# Designing a minibinder for a Chloroherpeton thalassium phosphatase

The target is a protein tyrosine phosphatase from Chloroherpeton thalassium.

Target sequence: MSFPEIVVQRRVRLLTENRRSILFICTANSIRSQIAEAIVNAKSDQLIAYSAGIRPVGFVDGRVVDVMAEIGISMDSHESKGLDEFKDKQVDISITMCGTAYAQCPYWLYDSSLSGHWGFKDVSRKGKSAFRHLRDQIQVHIQKFLVEYSPELTDEEVKALLRKHML

Starting binder: MTNLEKAKRILEIAKEDLEELKKEGDKEAIETSEYQINLTEYAIEMLEKGEPSKADLKMVAFAQKGVELHEAGDLEAYRKFMRQIPPG

The two are predicted to dock like this:
């Protein structure tokens, strides 16, 4: 293995859109993690976002669909899904978004990814205005993270950034 | 039954069972039931406006399976099925 060949391969990957993946995790994958996935994919070309649930419900909350449409983001391609879909995939960054997800996230994901926690309140039993507020809170938090993120950051720098933005 | 009629039936059954769940005191079951009620109330609102999302229709289809268990007289199967929806 020669050093120049490795360097060329890494540069080609960076230049050809080998973006880090970021996986957002909540319990049902119907509200918080769906909002976060949609916002990152709409606002960044430097990360590819996905989402999953510890116990996925199988559908996105209709109130999420509507509040995201208010800011021009379609949820039509989104689905509620489980962590098993990511078991054989490279997940670079994983973010838990509620205490249940934090406590129950499987060790294989913690062991294989750069982990963070961005806790947001459960609005599932509240009205649509609480969903709009949650959307705005998640959007602000993600935009603060994205301003400081770049694909050139090392894994240690990403870990430090995740600690800085911990919620 | 139309999707609106289904959603109204889903809501009726969920509200009746919530009152029993409150007497039993299982906080997690109560929270799950309250979430389902809120989802269903929203789906009804959107169906009445003629503007349901695909997500609203998927939720109605899922919950209708639970209603079918309840209508078959199997309250325990209904509750087990509906407990698959955790607080979001």
């Amino acid at each position: 293995m020669s050093f120049p060949e490795i360097v060329v391969q890494r540069r080609v990957r960076l230049l050809t859109e080998n973006r880090r993946s970021i996986l957002f995790i909540c319990t049902a994958n119907s509200i918080r993690s769906q909002i976060a996935e949609a916002i990152v994919n709409a606002k960044s070309d430097q990360l590819i976002a996905y989402s999953a649930g510890i116990r996925p419900v199988g559908f996105v909350d209709g109130r999420v669909v509507d509040v995201m449409a208010e800011i021009g983001i379609s949820m039509d391609s989104h689905e509620s899904k489980g962590l098993d879909e990511f078991k054989d995939k490279q997940v670079d960054i994983s973010i838990t978004m509620c205490g249940t997800a934090y406590a129950q996230c499987p060790y294989w994901l913690y062991d294989s990814s750069l982990s963070g926690h961005w806790g947001f309140k459960d609005v599932s039993r509240k009205g649509k205005s609480a969903f709009r507020h949650l959307r705005d809170q998640i959007q602000v938090h993600i935009q603060k993270f994205l301003v400081e993120y770049s694909p050139e950051l090392t894994d240690e720098e990403v870990k430090a950034l995740l600690r800085k933005h911990m919620l | 039954m139309t999707n609106l009629e289904k959603a109204k039936r889903i809501l009726e059954i969920a509200k009746e069972d919530l009152e029993e769940l409150k007497k039993e005191g299982d906080k997690e079951a109560i929270e799950t039931s309250e979430y389902q009620i809120n989802l269903t109330e929203y789906a009804i609102e959107m169906l009445e406006k003629g503007e349901p999302s695909k997500a609203d229709l998927k939720m109605v289809a899922f919950a209708q399976k639970g209603v079918e268990l309840h209508e078959a007289g199997d309250l325990e199967a209904y509750r087990k099925f509906m407990r698959q929806i955790p607080p979001g």

All structures and effects described here are a structural model's predictions, plausible but untested by experiment.

## Round 1: E34M + Y42F

Both mutations fall in the binder's second helix. Glu34 forms a salt bridge with target Arg125, while Tyr42 lies against target Gly62, Arg63, Asp66 and Lys128, hydrogen bonding to Asp66 and Lys128.

The predicted effect is negative. Met34 finds no lasting contact, and Phe42 keeps most of the packing but loses Lys128 and the hydrogen bonds. Either loss of polar chemistry could be responsible, and the starting design remains the current lead.

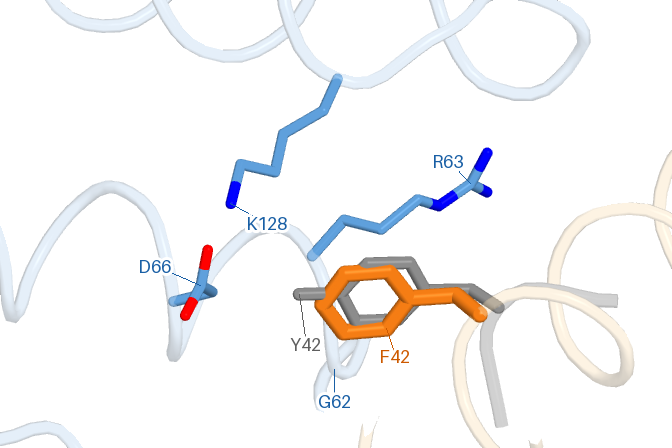
Y42F beside target Gly62, Arg63, Asp66 and Lys128, with the old side chain gray, the new one orange and target residues blue. These views use one predicted model apiece and draw its polar contacts as dashes; some don't hold up in repeat predictions, and the text doesn't count them.

## Round 2: Y42K

Binder Tyr42, whose hydroxyl reaches target Asp66 and Lys128, becomes a flexible, positively charged lysine.

The modelled interaction gets much weaker, and the binder no longer has a reliable placement. Lysine could in principle pair with Asp66, but it lacks the ring and would bring its charge close to target Arg63 and Lys128.

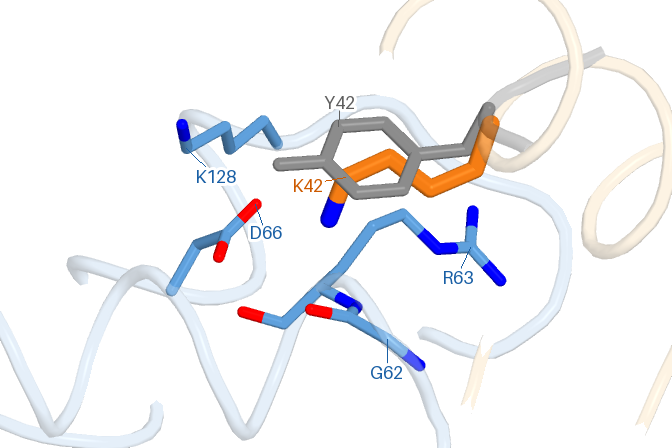
Y42K laid onto the earlier design's pose, with target Gly62, Arg63, Asp66 and Lys128.

## Round 3: E28K + Y42M

Binder Glu28, in the second helix, only grazes target Arg55. Its charge is reversed, and methionine replaces Tyr42 on the target's Gly62, Arg63, Asp66 and Lys128 patch.

Together they have a strongly negative predicted effect, leaving the docking uncertain. Methionine offers neither a ring nor a polar tip, and Lys28 may be repelled by Arg55, but their contributions cannot be separated.

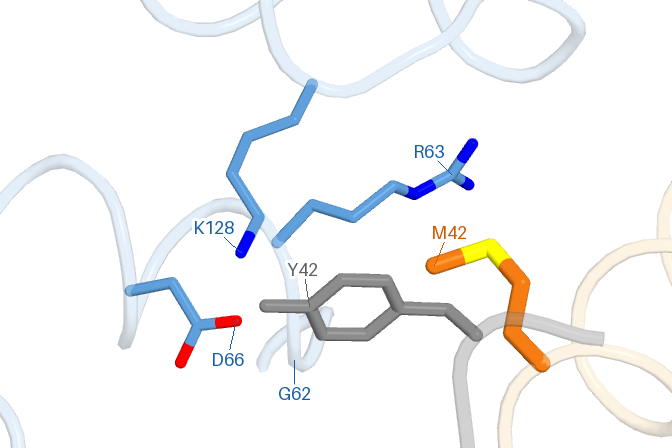
Y42M with target Gly62, Arg63, Asp66 and Lys128.

## Round 4: Y42I + M59F

Here binder Tyr42 trades its ring and hydroxyl for a branched isoleucine. Binder Met59, in the third helix, rests on the target's Phe59 and becomes a phenylalanine itself.

The modelled interaction is far weaker, with no dependable binding mode. Isoleucine cannot make the tyrosine's hydrogen bonds, which may be explanation enough, so this says little about the ring at binder position 59.

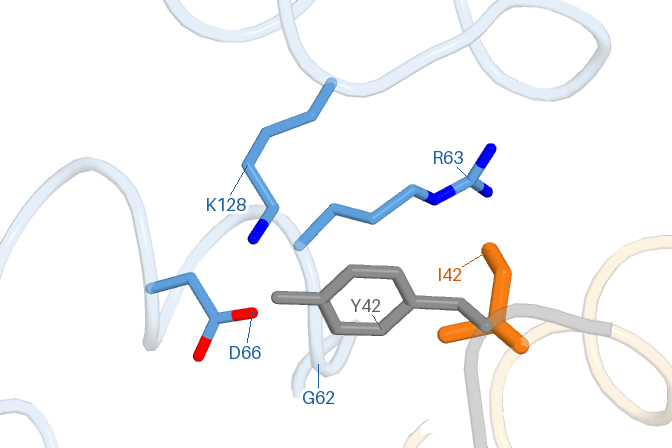
Y42I with target Gly62, Arg63, Asp66 and Lys128.

## Round 5: I85W

Ile85, in the binder's C-terminal loop, sits against target Val57. Tryptophan keeps the position hydrophobic while enlarging it considerably.

The predicted effect is strongly negative, and the model cannot settle on a position for the binder. Perhaps the indole is too large for the space beside Val57, though there is no trustworthy structure to confirm it.

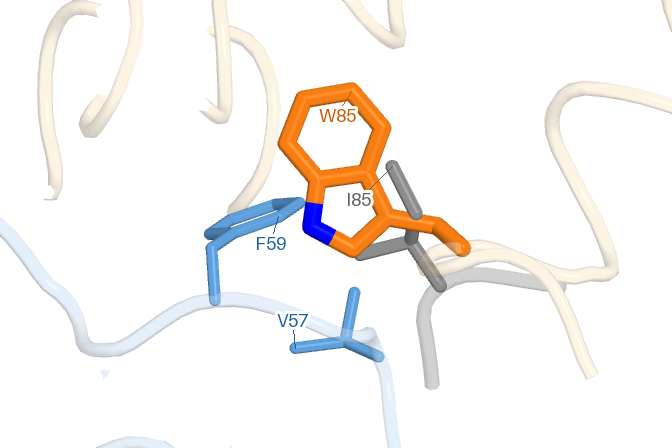
I85W laid onto the earlier design's pose, with target Val57 and Phe59.

## Round 6: A55Y

Ala55, in the binder's third helix, touches target Val60 with its methyl group. Tyrosine extends much farther from the helix.

The modelled interaction weakens sharply. Yet Tyr55 packs against target Val60 and Val65 and hydrogen bonds to the backbone of target Met75 and His78. Binder Lys54 also reaches target Asp76, while binder Ser53 leaves target Val65. These contacts do not explain the result, although the bulky ring may be awkward to accommodate.

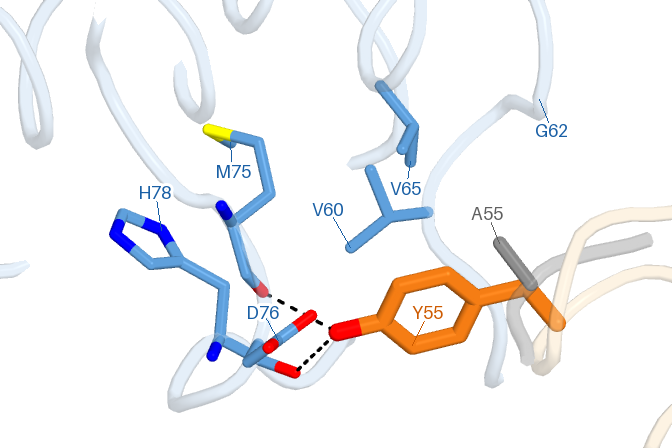
A55Y with target Val60, Gly62, Val65, Met75, Asp76 and His78.

## Round 7: Y42N

Asparagine, short and polar, replaces binder Tyr42, which both covers target Gly62 and Arg63 and hydrogen bonds to Asp66 and Lys128.

The predicted effect is negative. Asn42 preserves the hydrogen bonds but packs only against Arg63, and binder Asp56 ends up near the like-charged target Asp66. Only the variants retaining a ring or a neutral polar tip at position 42 have kept a credible pose, which suggests that tyrosine suits the site by supplying both.

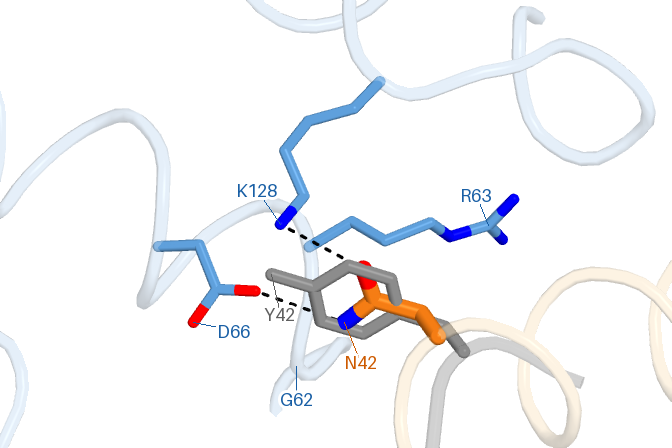
Y42N with target Gly62, Arg63, Asp66 and Lys128.

## Round 8: E34K

This mutation reverses the charge of binder Glu34, a salt-bridge partner of target Arg125.

The modelled interaction gets weaker. Lys34 makes no persistent contact, and the binder shifts. Its Glu28 gains a salt bridge to target Arg55, but its Leu39 and Ala55 come away from target Phe59 and Val60. Since methionine also failed to engage Arg125, the negative charge at position 34 probably helps hold the helix in place.

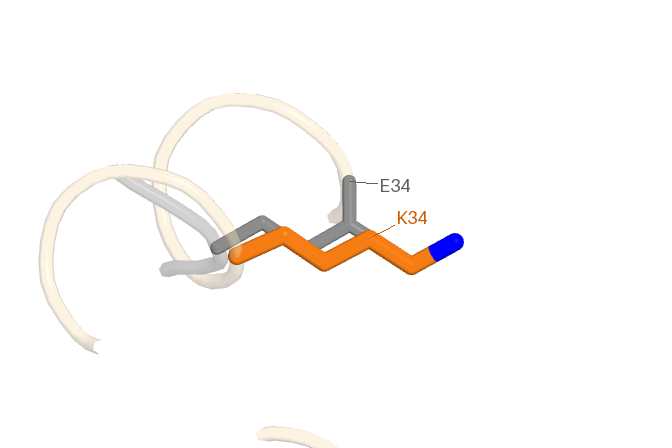
E34K, with the old binder laid onto the new pose and no target residue close enough to draw.

## Round 9: L39Y

Leu39, in the binder's second helix, lies against target Phe59 and Asp61. Tyrosine introduces an aromatic ring and a hydroxyl.

The predicted effect is positive, and L39Y becomes the current lead. Tyr39 keeps the leucine's contacts, extends to target Gly62 and Arg63, and hydrogen bonds to the Gly62 backbone. Binder Asn38 gains a hydrogen bond to Arg63, though binder Tyr35 loses touch with target Ser30 and Ile31. The likely advantage is a side chain that covers the target's hydrophobic surface and also satisfies the exposed backbone next to it.

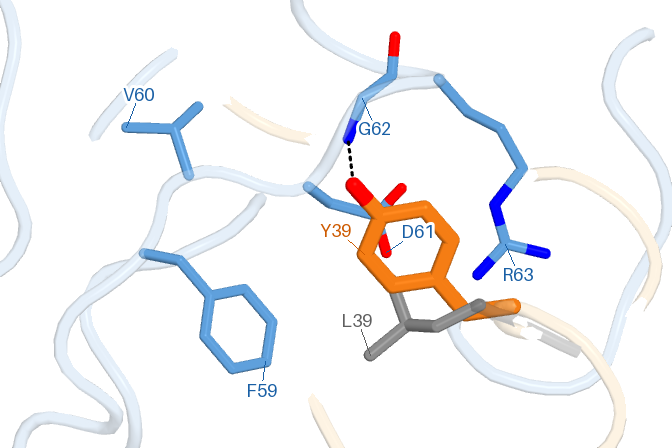
L39Y with target Phe59, Val60, Asp61, Gly62 and Arg63.

## Round 10: M46K + A55S

In the current lead, binder Met46 in the second helix hardly reaches target Asp66. Binder Ala55 now only brushes target Val60, Asp61, Gly62 and Val65.

The modelled interaction gets stronger, and both mutations are carried forward. Lys46 forms a salt bridge with Asp66, and Ser55 hydrogen bonds to the Val60 backbone. Each turns a marginal contact into a specific polar one, serine without the bulk of the earlier tyrosine. Either or both may account for the gain.

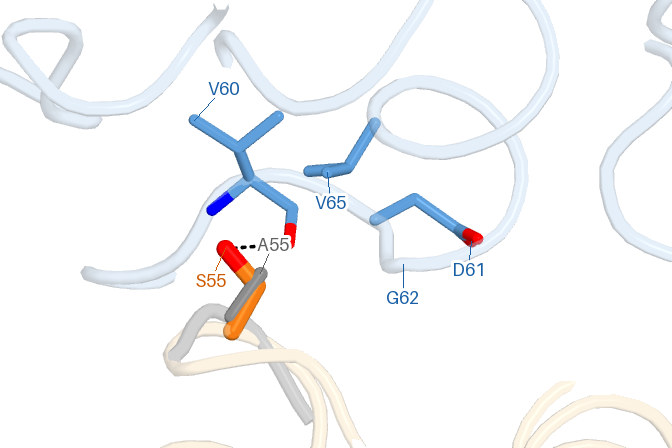
A55S with target Val60, Asp61, Gly62 and Val65.

## Round 11: G88D

Gly88 ends the binder chain, and its backbone hydrogen bonds to target Arg32 and Ser124. Aspartate adds an acidic side chain to this terminus.

The predicted effect is positive, so G88D joins the current lead. Asp88 keeps the backbone bond to Arg32 and trades the Ser124 bond for one to target Thr100. Elsewhere, binder Glu28 forms a salt bridge with target Arg55. These gains seem to outweigh the proximity of the like-charged target Asp122, whose repulsion Arg32 may soften.

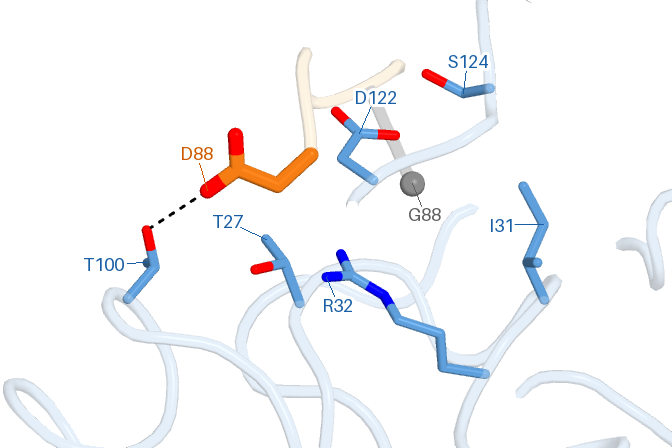
G88D with target Thr27, Ile31, Arg32, Thr100, Asp122 and Ser124.

## Round 12: S53V

Ser53, in the loop leading into the binder's third helix, makes only glancing contact with target Gly62 and Val65. Valine replaces its hydroxyl with branched hydrocarbon.

The modelled interaction becomes much weaker. Val53 does pack against Val65, and binder Asp88 picks up contacts with target Cys26, Thr27 and Asn29, so the interface offers no clear explanation. One possibility is that serine caps the start of the binder's third helix, which valine cannot do.

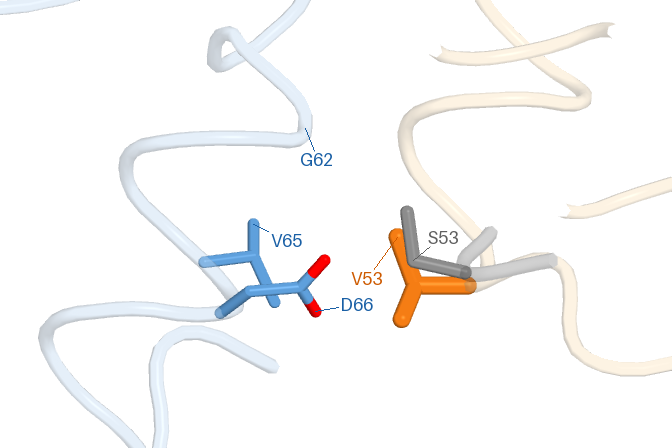
S53V with target Gly62, Val65 and Asp66.

## Round 13: Y39Q

Binder Tyr39 rests on target Phe59, Asp61 and Gly62 and hydrogen bonds to the Gly62 backbone. Glutamine is also polar but has no ring.

The predicted effect is negative. Gln39 hydrogen bonds to Asp61 but gives up the packing and the backbone bond. Binder Glu28, Tyr35 and Asn38 also lose their polar links to target Arg55, Asp61 and Arg63, respectively. Polarity alone appears insufficient here.

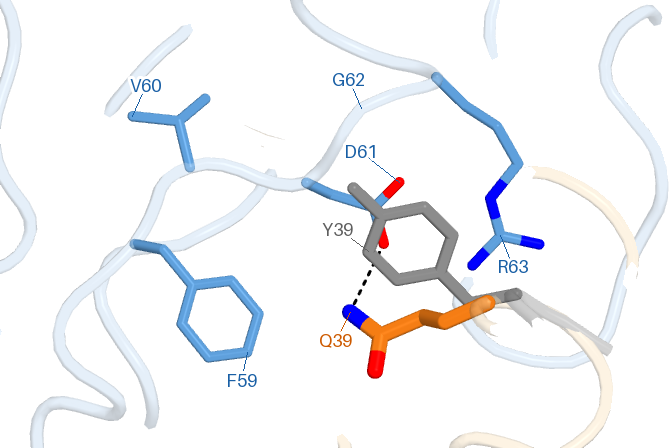
Y39Q with target Phe59, Val60, Asp61, Gly62 and Arg63.

## Round 14: Y39F

This time binder Tyr39 keeps the ring that lies on target Phe59 and sheds only the hydroxyl that bonds to the target's Gly62 backbone.

The modelled interaction gets weaker. Phe39 touches only Phe59, and the links from binder Glu28 to target Arg55 and from binder Asn38 to target Arg63 disappear. Taken with leucine and glutamine, this suggests that ring and hydroxyl work together at position 39.

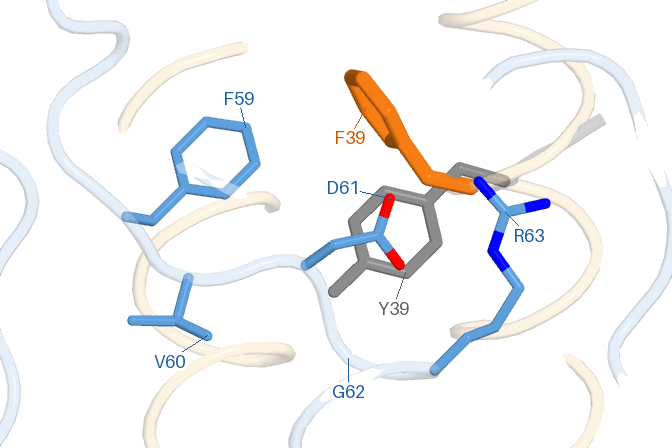
Y39F with target Phe59, Val60, Asp61, Gly62 and Arg63.

## Round 15: E31A + P87L

Binder Glu31, in the second helix, packs against target Arg125 and forms a salt bridge with it. Pro87, in the binder's tail, just skims target Asp122 and Ser124.

The predicted effect is roughly neutral, and the current lead stands. Ala31 still touches Arg125 without the salt bridge, and Leu87 is as peripheral as the proline. Binder Asp88 engages target Thr100 more fully, while binder Glu28, Tyr35 and Ile85 lose contacts. Glu31 may be less important than Glu34, although compensation by the second mutation cannot be excluded.

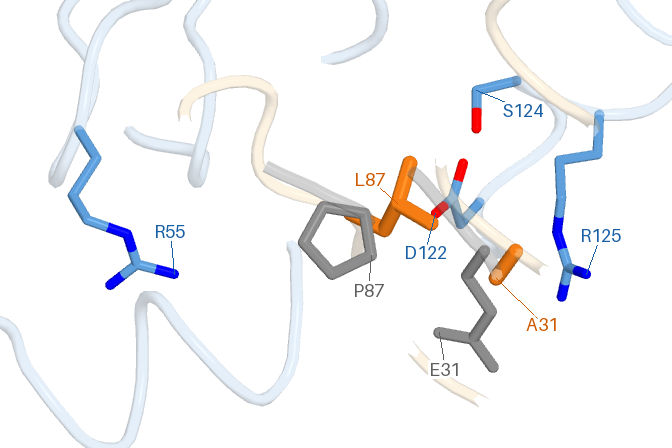
E31A + P87L with target Arg55, Asp122, Ser124 and Arg125.

## Round 16: N38Y

Asn38, in the binder's second helix, hydrogen bonds to target Arg63 and lies against target Arg125. Tyrosine gives the position a longer reach.

The modelled interaction is essentially unchanged, and the mutation is not kept. Tyr38 packs against target Arg125 and Lys126 and bonds to the Arg125 backbone. However, the Arg63 bond goes, and neighboring binder Tyr39 loses its hold on target Asp61 and Gly62. The gains and losses probably cancel.

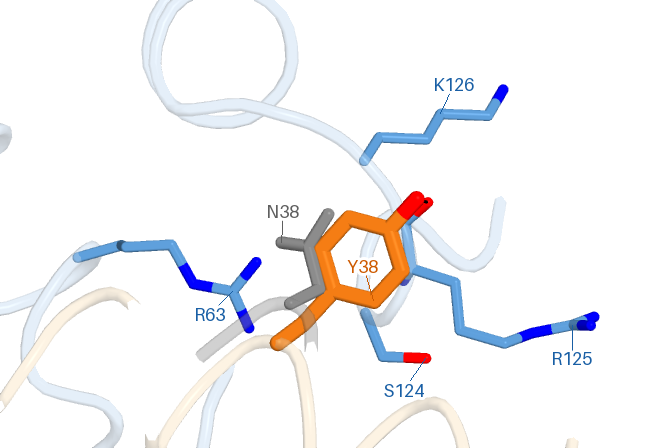
N38Y with target Arg63, Ser124, Arg125 and Lys126.

## The final design

The best design carries L39Y + M46K + A55S + G88D. Its modelled interaction is much stronger than that of the starting binder, and its interface is predicted with confidence.

Final binder: MTNLEKAKRILEIAKEDLEELKKEGDKEAIETSEYQINYTEYAIEKLEKGEPSKSDLKMVAFAQKGVELHEAGDLEAYRKFMRQIPPD

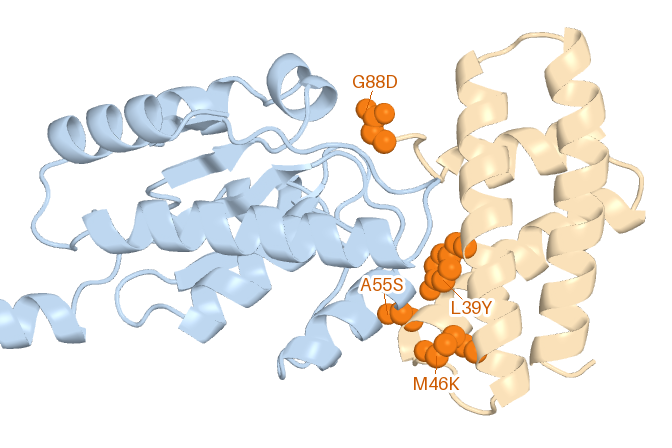
The whole final complex, with the target pale blue, the binder pale orange and the side chains that differ from the start as orange spheres.

## What this target wants from a binder

The predictions favor tyrosines at binder positions 39 and 42, each combining packing with hydrogen bonding. Tyr39 covers target Phe59 and bonds to the Gly62 backbone, while Tyr42 lies against target Arg63 and Lys128 and bonds to Asp66. Binder Met59 and Phe62 complete the hydrophobic cover of target Phe59, and binder Tyr35 and Asn38 bond to target Asp61 and Arg63.

Around this center, the model prefers complementary charge: an acid at binder position 34 for target Arg125, supported by Glu31, and Glu28 opposite target Arg55. Lysine at binder position 46 for target Asp66 and a small hydrogen-bonding serine at 55 for the target's Val60 backbone are favored as a pair. In the binder's tail, the preference is for isoleucine at 85 against target Val57 and a terminal aspartate by target Arg32 and Thr100.

The predictions argue against replacing either central tyrosine, reversing the charge at binder position 34, putting large aromatics at 55 or 85, or using valine at 53. Extra contacts alone are a poor guide, since some variants gain them while the modelled interaction weakens sharply.